# A helical minibinder against the thioesterase PaaI

An exposed β-sheet asks two things of a binder: cover its nonpolar side chains, and find partners for the charged and polar groups among them. This site on the bacterial hydroxyphenylacetyl-CoA thioesterase PaaI mixes aromatic rings and isoleucines with glutamates, arginines and amides. All structures and binding effects described here, however plausible, are computed rather than measured.

Target sequence: MSEKEALRIAEFMRQHDQVAVWLGVEILEVRPGYARLAMTVREDMLNAAGVCQGGVTFSLADFAFAVAANSHGRVALAVSAQIYYPSAARLGDRLVAEAREINLTEKAGIYEVEVRREEGPLVAFFTGQVVRRPDSFPLP

Starting binder: MTAKELAEEFERQYERLRDLLRNATDPAVAQQLLRALIQAKAGAVKAQEVVDNDPEALAQLEEIYRKLSELIAKQ

This is the structural model for those sequences.
């Protein structure tokens, strides 16, 4: 799978995933098994304590994971995920999610995602596992 | 160890576990290594949060570090 084709899949996902659209995701870099994405924390993403809701951060990490997992051109479906939140993100913070493939077999993949404030500490550490289908990713 | 040193040791464990996981072919081994990877990263973060090298906090984290070291050594 070429870097150009991986980017085509990522751009299609960014445009058609309604959660990614709501998050305002920007694609910074995509390669087979790798994705680096950004978003900026908005007021409608804050929890009652005034910090970025953990589910928003999870959704960014999850999308980066999905982009990296599908970047080989085969449909990859999430089967488990975990997240650890070392620090909070706040209104106006630019978050960068970096998804890296750790392990890939014919039928499964394991990915990690670090979410960091652009000029700051680790906000989240995410891991996820996919099952890989024989089907090609549906691009028009 | 100081909190800073322990955090650095956990980061070394994390990198080693990621290398081991990259090459794992047995799903059960991959799951064990993934759980250990998560523990090492959490250990590094928690060690960075230790105040004044609190000996009780360090002792708890050092035990986790020791167990992860044993797991790594068996690979």
């Amino acid at each position: 799978m070429s870097e150009k084709e991986a980017l085509r899949i990522a751009e299609f996902m960014r445009q058609h995933d309604q959660v990614a659209v709501w998050l305002g995701v920007e694609i910074l870099e995509v390669r087979p098994g790798y994705a680096r994405l950004a978003m900026t924390v908005r007021e409608d993403m804050l929890n009652a304590a005034g910090v970025c809701q953990g589910g928003v951060t999870f959704s960014l990490a999850d999308f980066a994971f999905a982009v990296a997992a599908n970047s080989h051109g085969r449909v990859a479906l999430a089967v488990s995920a975990q997240i650890y939140y070392p620090s909070a993100a706040r209104l106006g913070d630019r978050l960068v999610a970096e998804a890296r493939e750790i392990n890939l077999t014919e039928k499964a993949g394991i990915y990690e995602v670090e979410v960091r404030r652009e000029e700051g500490p680790l906000v989240a550490f995410f891991t996820g596992q996919v099952v890989r289908r024989p089907d090609s990713f549906p691009l028009p | 160890m100081t909190a800073k040193e322990l955090a650095e040791e956990f980061e070394r464990q994390y990198e080693r576990l990621r290398d081991l996981l990259r090459n794992a072919t047995d799903p059960a081994v991959a799951q064990q290594l993934l759980r250990a990877l998560i523990q090492a990263k959490a250990g590094a973060v928690k060690a960075q949060e230790v105040v004044d090298n609190d000996p009780e906090a360090l002792a708890q984290l050092e035990e986790i570090y020791r167990k992860l070291s044993e797991l790594i050594a068996k690979q």

The 75-residue binder meets the sheet with helices 1 and 2 and the loop between them. Every residue numbered above 75 is therefore the target's, and all others named here are the binder's. Each trial starts from the baseline, the best design so far.

## 1. Ala42→Ile and Glu49→Gln

On helix 2, Ala42 rests against the target's Tyr84, and Glu49 grazes Pro86. With both mutations, computed binding goes up, and the pair enters the baseline.

Ile42 still meets Tyr84, and Gln49 hydrogen-bonds to the Pro86 backbone. Elsewhere, Leu37 gains contact with Phe125 as Tyr14 loses it. Fuller coverage of Tyr84 or the new hydrogen bond could be responsible, but this trial cannot separate them.

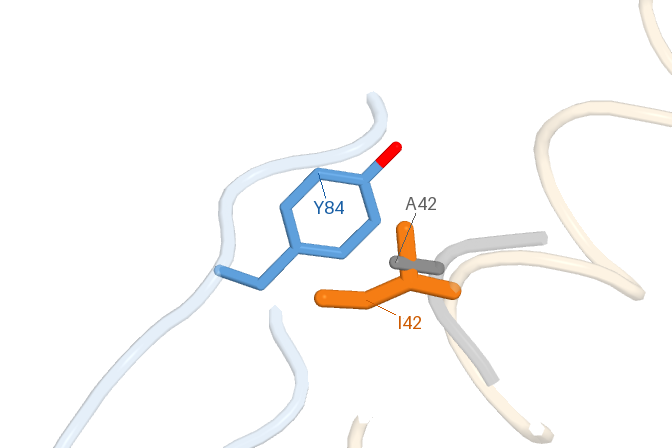
Ala42→Ile beside the target's Tyr84, with the old side chain gray, the new one orange and the target residue blue. Dashes in these pictures mark polar contacts in a single prediction; the text goes by what most predictions agree on, which may be fewer bonds.

## 2. Tyr14→Arg and Lys41→Ile

Tyr14 on helix 1 hydrogen-bonds to the target's Glu112, while Lys41 on helix 2 forms a salt bridge with Glu114 and lies against Phe125. Predicted binding is greatly reduced, and the baseline stays.

No reliable bound arrangement emerges. Isoleucine cannot replace the salt bridge, but either mutation could be responsible.

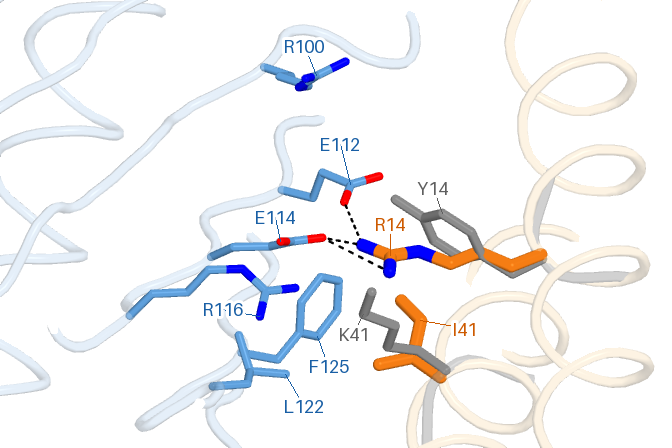
Tyr14→Arg and Lys41→Ile, with target residues including Glu112, Glu114 and Phe125.

## 3. Leu21→Pro

Leu21, late in helix 1, touches the target's Ile102 and Asn103, and its backbone hydrogen-bonds to Asn103. The variant is predicted to bind far worse and is dropped.

Pro21 makes no lasting contact, and neighboring Arg22 loses its backbone hydrogen bond to Asn103. Proline lacks an amide hydrogen and restricts the backbone, so it probably distorts this helix end.

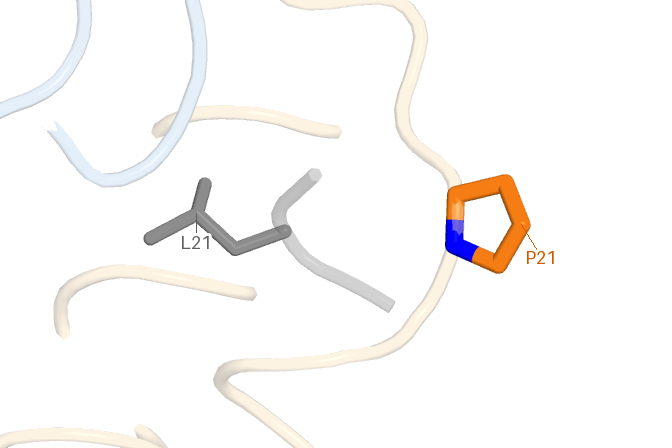
Leu21→Pro, with the old binder laid onto the new pose.

## 4. Leu21→Tyr

An aromatic ring replaces the same leucine beside the target's Ile102 and Asn103. Computed binding goes down sharply, so leucine stays.

The binder cannot be placed with confidence. Tyrosine may be too bulky for this spot, though there are no contacts to confirm it.

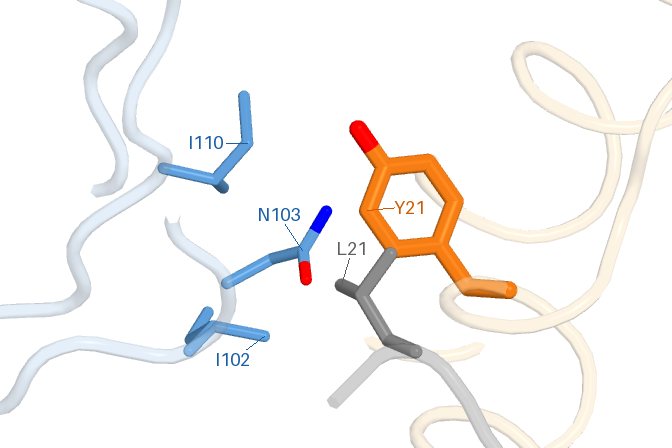
Leu21→Tyr with the target's Ile102, Asn103 and Ile110.

## 5. Lys41→Thr

Lys41, the partner of the target's Glu114 and Phe125, now changes alone. Predicted binding is strongly reduced, and the mutation is discarded.

The binding mode becomes uncertain. Short, neutral threonine presumably supplies neither lysine's charge nor its reach across Phe125, a shortcoming that isoleucine in trial 2 would share.

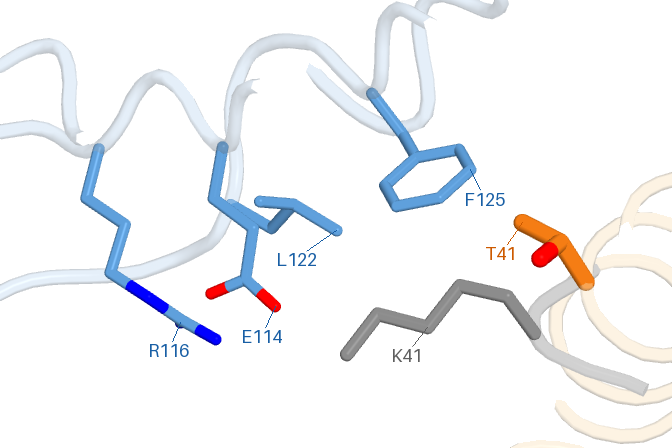
Lys41→Thr with the target's Glu114, Arg116, Leu122 and Phe125.

## 6. Gln31→Arg and Ala47→Ile

Both sit on helix 2, where Gln31 hydrogen-bonds to the target's Gln129 and Ala47 has no consistent partner. The pair is predicted to bind worse and is not kept.

Arg31 only brushes Gln129, Ile47 remains uninvolved, and Leu37 loses contact with Phe125. The missing hydrogen bond is a plausible cause, although an indirect effect of Ile47 cannot be excluded.

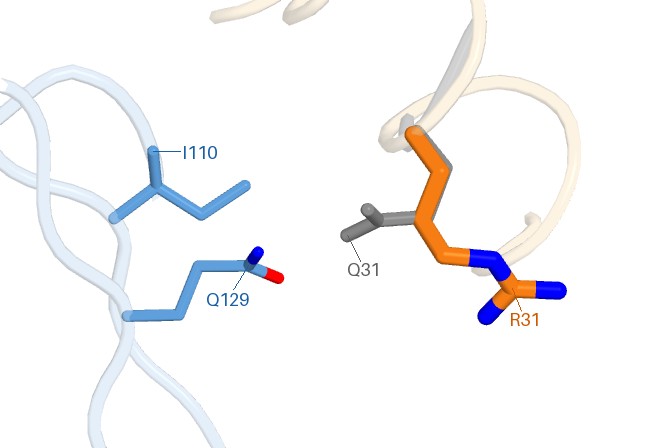
Gln31→Arg with the target's Ile110 and Gln129.

## 7. Gln31→Asn

The side chain that hydrogen-bonds to the target's Gln129 is shortened by one methylene. Predicted binding is improved, and Asn31 joins the baseline.

The hydrogen bond persists, and Leu21 gains packing against Ile110. A shorter amide may make the same bond with less loss of flexibility, or let the binder settle closer.

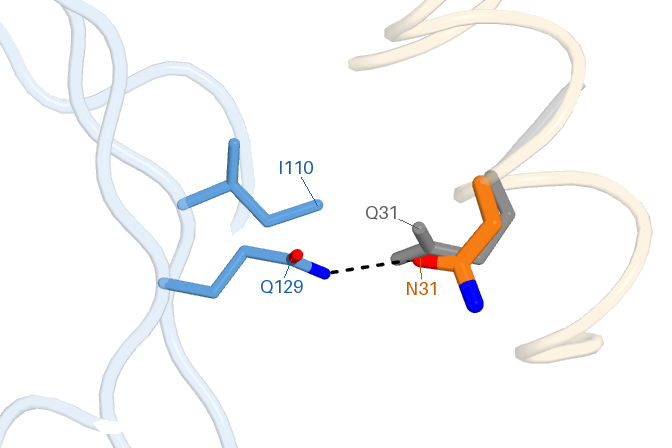
Gln31→Asn with the target's Ile110 and Gln129.

## 8. Leu21→Tyr

In the updated baseline, Leu21 lies against the target's Ile102 and Ile110, with its backbone bonded to Asn103. With tyrosine, computed binding goes down steeply, and the baseline holds.

As in trial 4, no trustworthy pose results, suggesting that the ring fits poorly whichever amide occupies position 31.

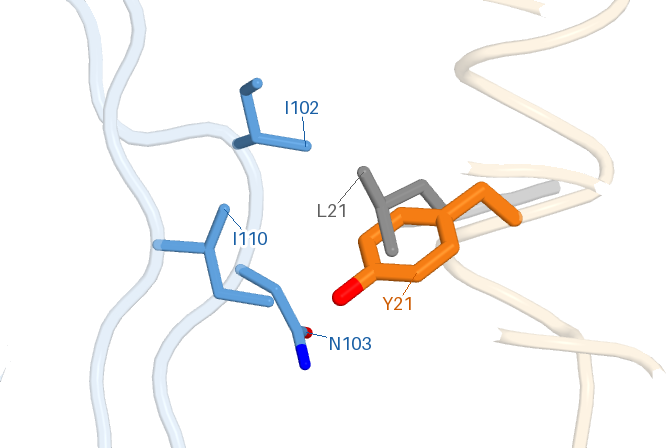
Leu21→Tyr near the target's Ile102, Asn103 and Ile110.

## 9. Val45→Met and Gln49→Val

On helix 2, Val45 contacts the target's Tyr84 and Pro86, while Gln49 only skims Pro86 in this baseline. The variant is predicted to bind much worse and is set aside.

Its placement is too uncertain to explain the result. Methionine might crowd the site, and valine has no side-chain hydrogen-bonding group, but neither effect is isolated.

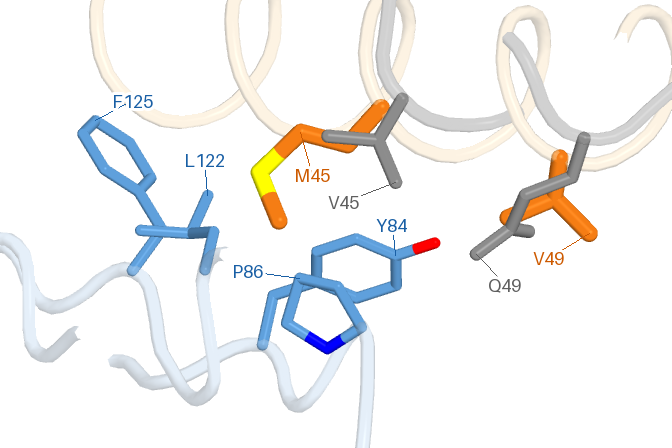
Val45→Met and Gln49→Val laid onto the earlier design's pose, with the target's Tyr84, Pro86, Leu122 and Phe125.

## 10. Arg18→Phe and Val45→Ala

Arg18 on helix 1 forms a salt bridge with the target's Glu112, close to the like-charged Arg100. Val45 spans Tyr84 and Pro86. Predicted binding is reduced, and neither mutation is retained.

Phe18 lies against Arg100, Ile102 and Glu112, Ala45 reaches only Pro86, and Asn31 loses its hydrogen bond. The new packing and relief from repulsion apparently fail to offset the combined losses, including the salt bridge.

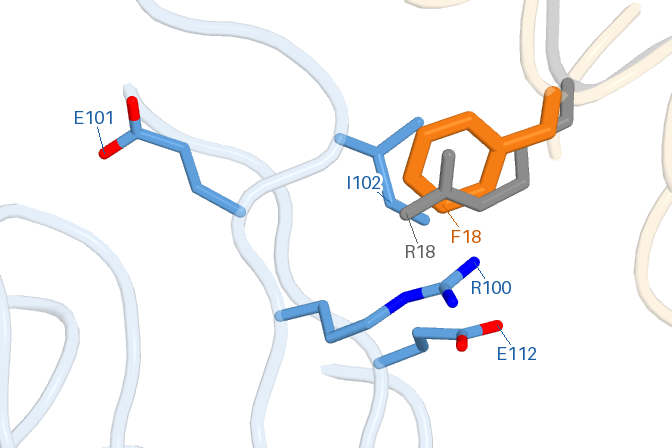
Arg18→Phe with the target's Arg100, Glu101, Ile102 and Glu112.

## 11. Leu37→Arg

Leu37 on helix 2 sits against the target's Phe125. Computed binding goes down markedly with arginine, so leucine remains.

Arg37 leaves Phe125 and pairs with Glu112, while Arg18 loses its salt bridge to that glutamate. The new charge seems merely to displace an existing partner at the cost of a nonpolar contact.

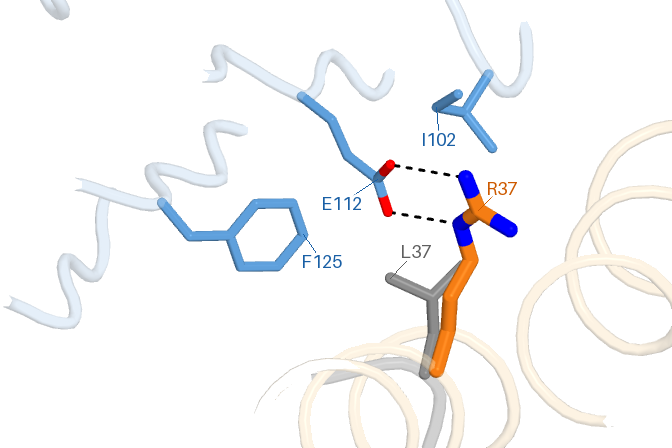
Leu37→Arg with the target's Ile102, Glu112 and Phe125.

## 12. Leu34→His

Leu34 on helix 2 covers the target's Ile110, Thr127 and Gln129. The histidine variant is predicted to bind far worse and is dropped.

His34 keeps those neighbors and adds hydrogen bonds to Thr127 and Gln129. However, Arg22 loses its bond to Asn103, Leu37 leaves Phe125, and Ile38 leaves Gln82. Burying a polar ring may cost more than its bonds repay, and may shift the binder.

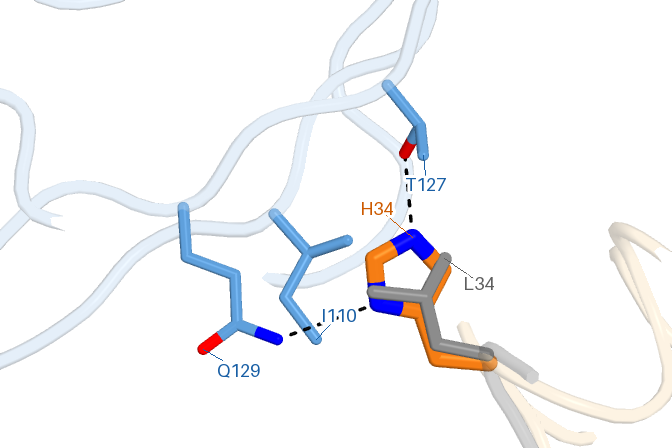
Leu34→His with the target's Ile110, Thr127 and Gln129.

## 13. Lys41→Arg

Lys41 pairs with the target's Glu114 and contacts Phe125, near the positive Arg116. Predicted binding is reduced, leaving the baseline as it is.

Arg41 has the same partners, but Leu37 loses Phe125. Keeping the charge probably explains why the penalty is smaller than with threonine, while the broader guanidinium group may disturb nearby packing.

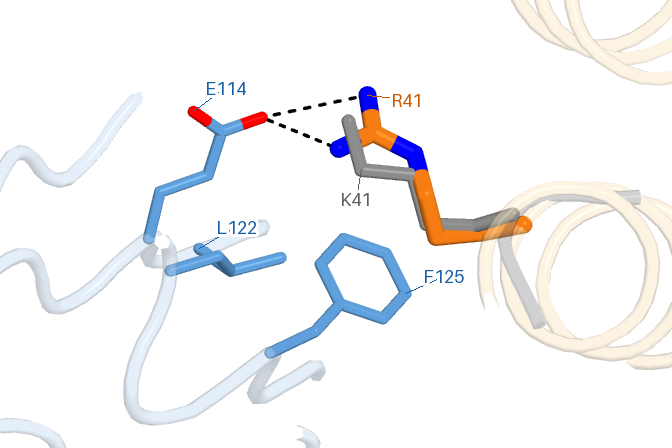
Lys41→Arg with the target's Glu114, Leu122 and Phe125.

## 14. Phe10→Leu

Phe10 on helix 1 has no persistent contact with the target. Computed binding goes up, and Leu10 is carried forward.

Leu10 also stays off the interface, but Lys46 now rests against Tyr84. Direct contacts at position 10 do not explain the gain, which might reflect altered packing within the binder.

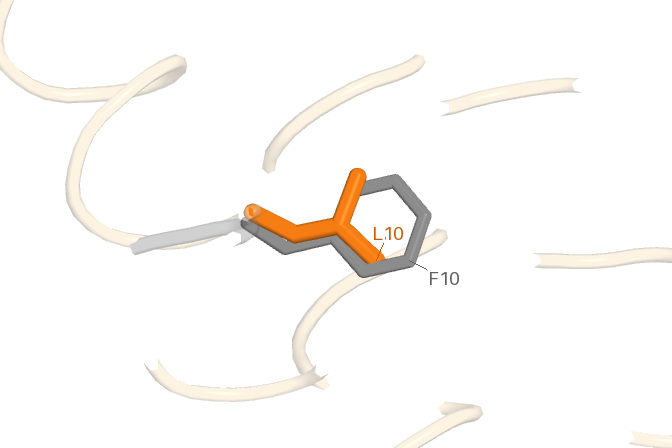
Phe10→Leu, with no target residue near enough to be drawn.

## 15. Leu21→Met and Lys46→Val

Leu21 contacts the target's Ile102, Asn103 and Ile110, and Lys46 on helix 2 meets Tyr84. This pair is predicted to bind worse and is not adopted.

Met21 retains the isoleucine contacts and its backbone bond, but Val46 loses Tyr84, and the hydrogen bonds from Arg22 and Asn31 disappear. Flexible methionine seems better tolerated than tyrosine or proline, though its share of the loss is unknown.

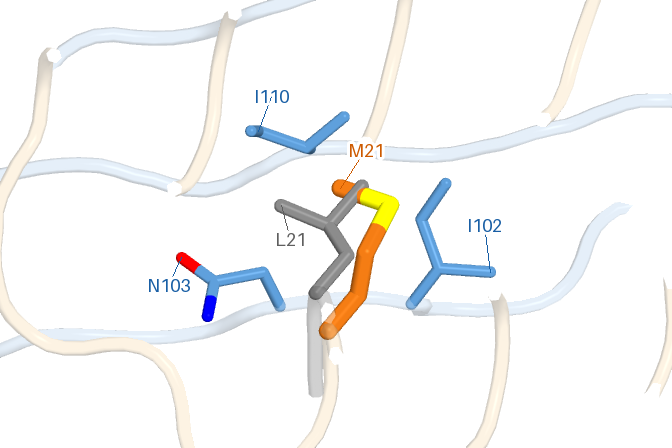
Leu21→Met with the target's Ile102, Asn103 and Ile110.

## 16. Ile42→Ala and Lys46→Asn

Both helix 2 residues lean on the target's Tyr84. Computed binding goes down, and the baseline stands.

Ala42 still touches the ring and Asn46 hydrogen-bonds to Tyr84, yet distant Leu21 loses its packing against Ile102, Asn103 and Ile110. Together, the smaller side chains may let the binder tilt on the sheet.

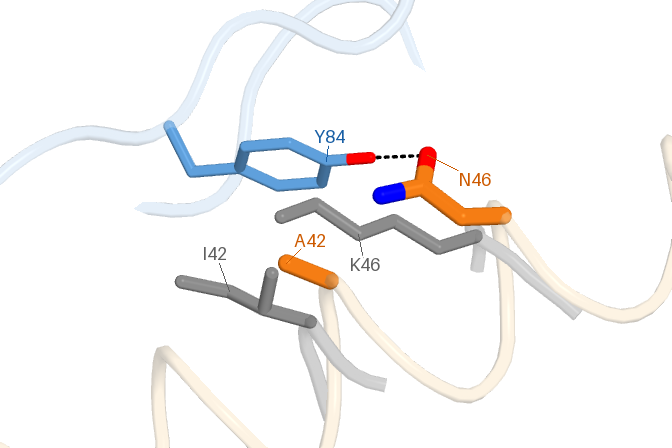
Ile42→Ala and Lys46→Asn with the target's Tyr84.

## The resulting design

The best design is that of trial 14, carrying Phe10→Leu, Gln31→Asn, Ala42→Ile and Glu49→Gln. It is predicted to bind far better than the starting binder, and its interface is modelled with confidence.

Final binder: MTAKELAEELERQYERLRDLLRNATDPAVANQLLRALIQAKIGAVKAQQVVDNDPEALAQLEEIYRKLSELIAKQ

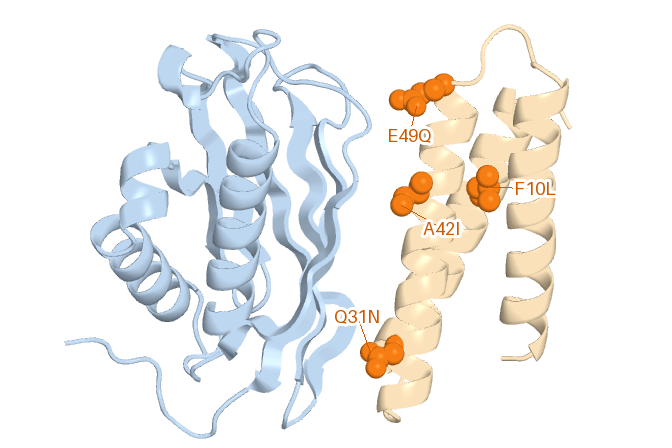
The whole final complex, with the target pale blue, the binder pale orange and side chains that differ from the start as orange spheres.

## What this target wants from a binder

The predictions favor aliphatic side chains across the sheet: Leu21 on the target's Ile102 and Ile110, Leu34 on Ile110, Thr127 and Gln129, and Leu37 on Phe125. Ile38 covers Gln82 and Thr127 but is untested. Ile42, Val45, Lys46 and Gln49 gather around Tyr84 and Pro86, with support only from paired mutations. Away from the interface, leucine is preferred to phenylalanine at position 10.

The favored polar contacts depend on size as well as chemistry. Lysine suits position 41 opposite Glu114, and the short amide of Asn31 suits Gln129. The best design also keeps Tyr14 and Arg18 on Glu112, and the backbone of Leu21, Arg22 and Ala24 bonded to Asn103.

The predictions disfavor proline or tyrosine at position 21, histidine at 34, a competing positive charge at 37 and a short neutral residue at 41. On this surface, an added hydrogen bond or salt bridge is not expected to help when it comes at the expense of established packing.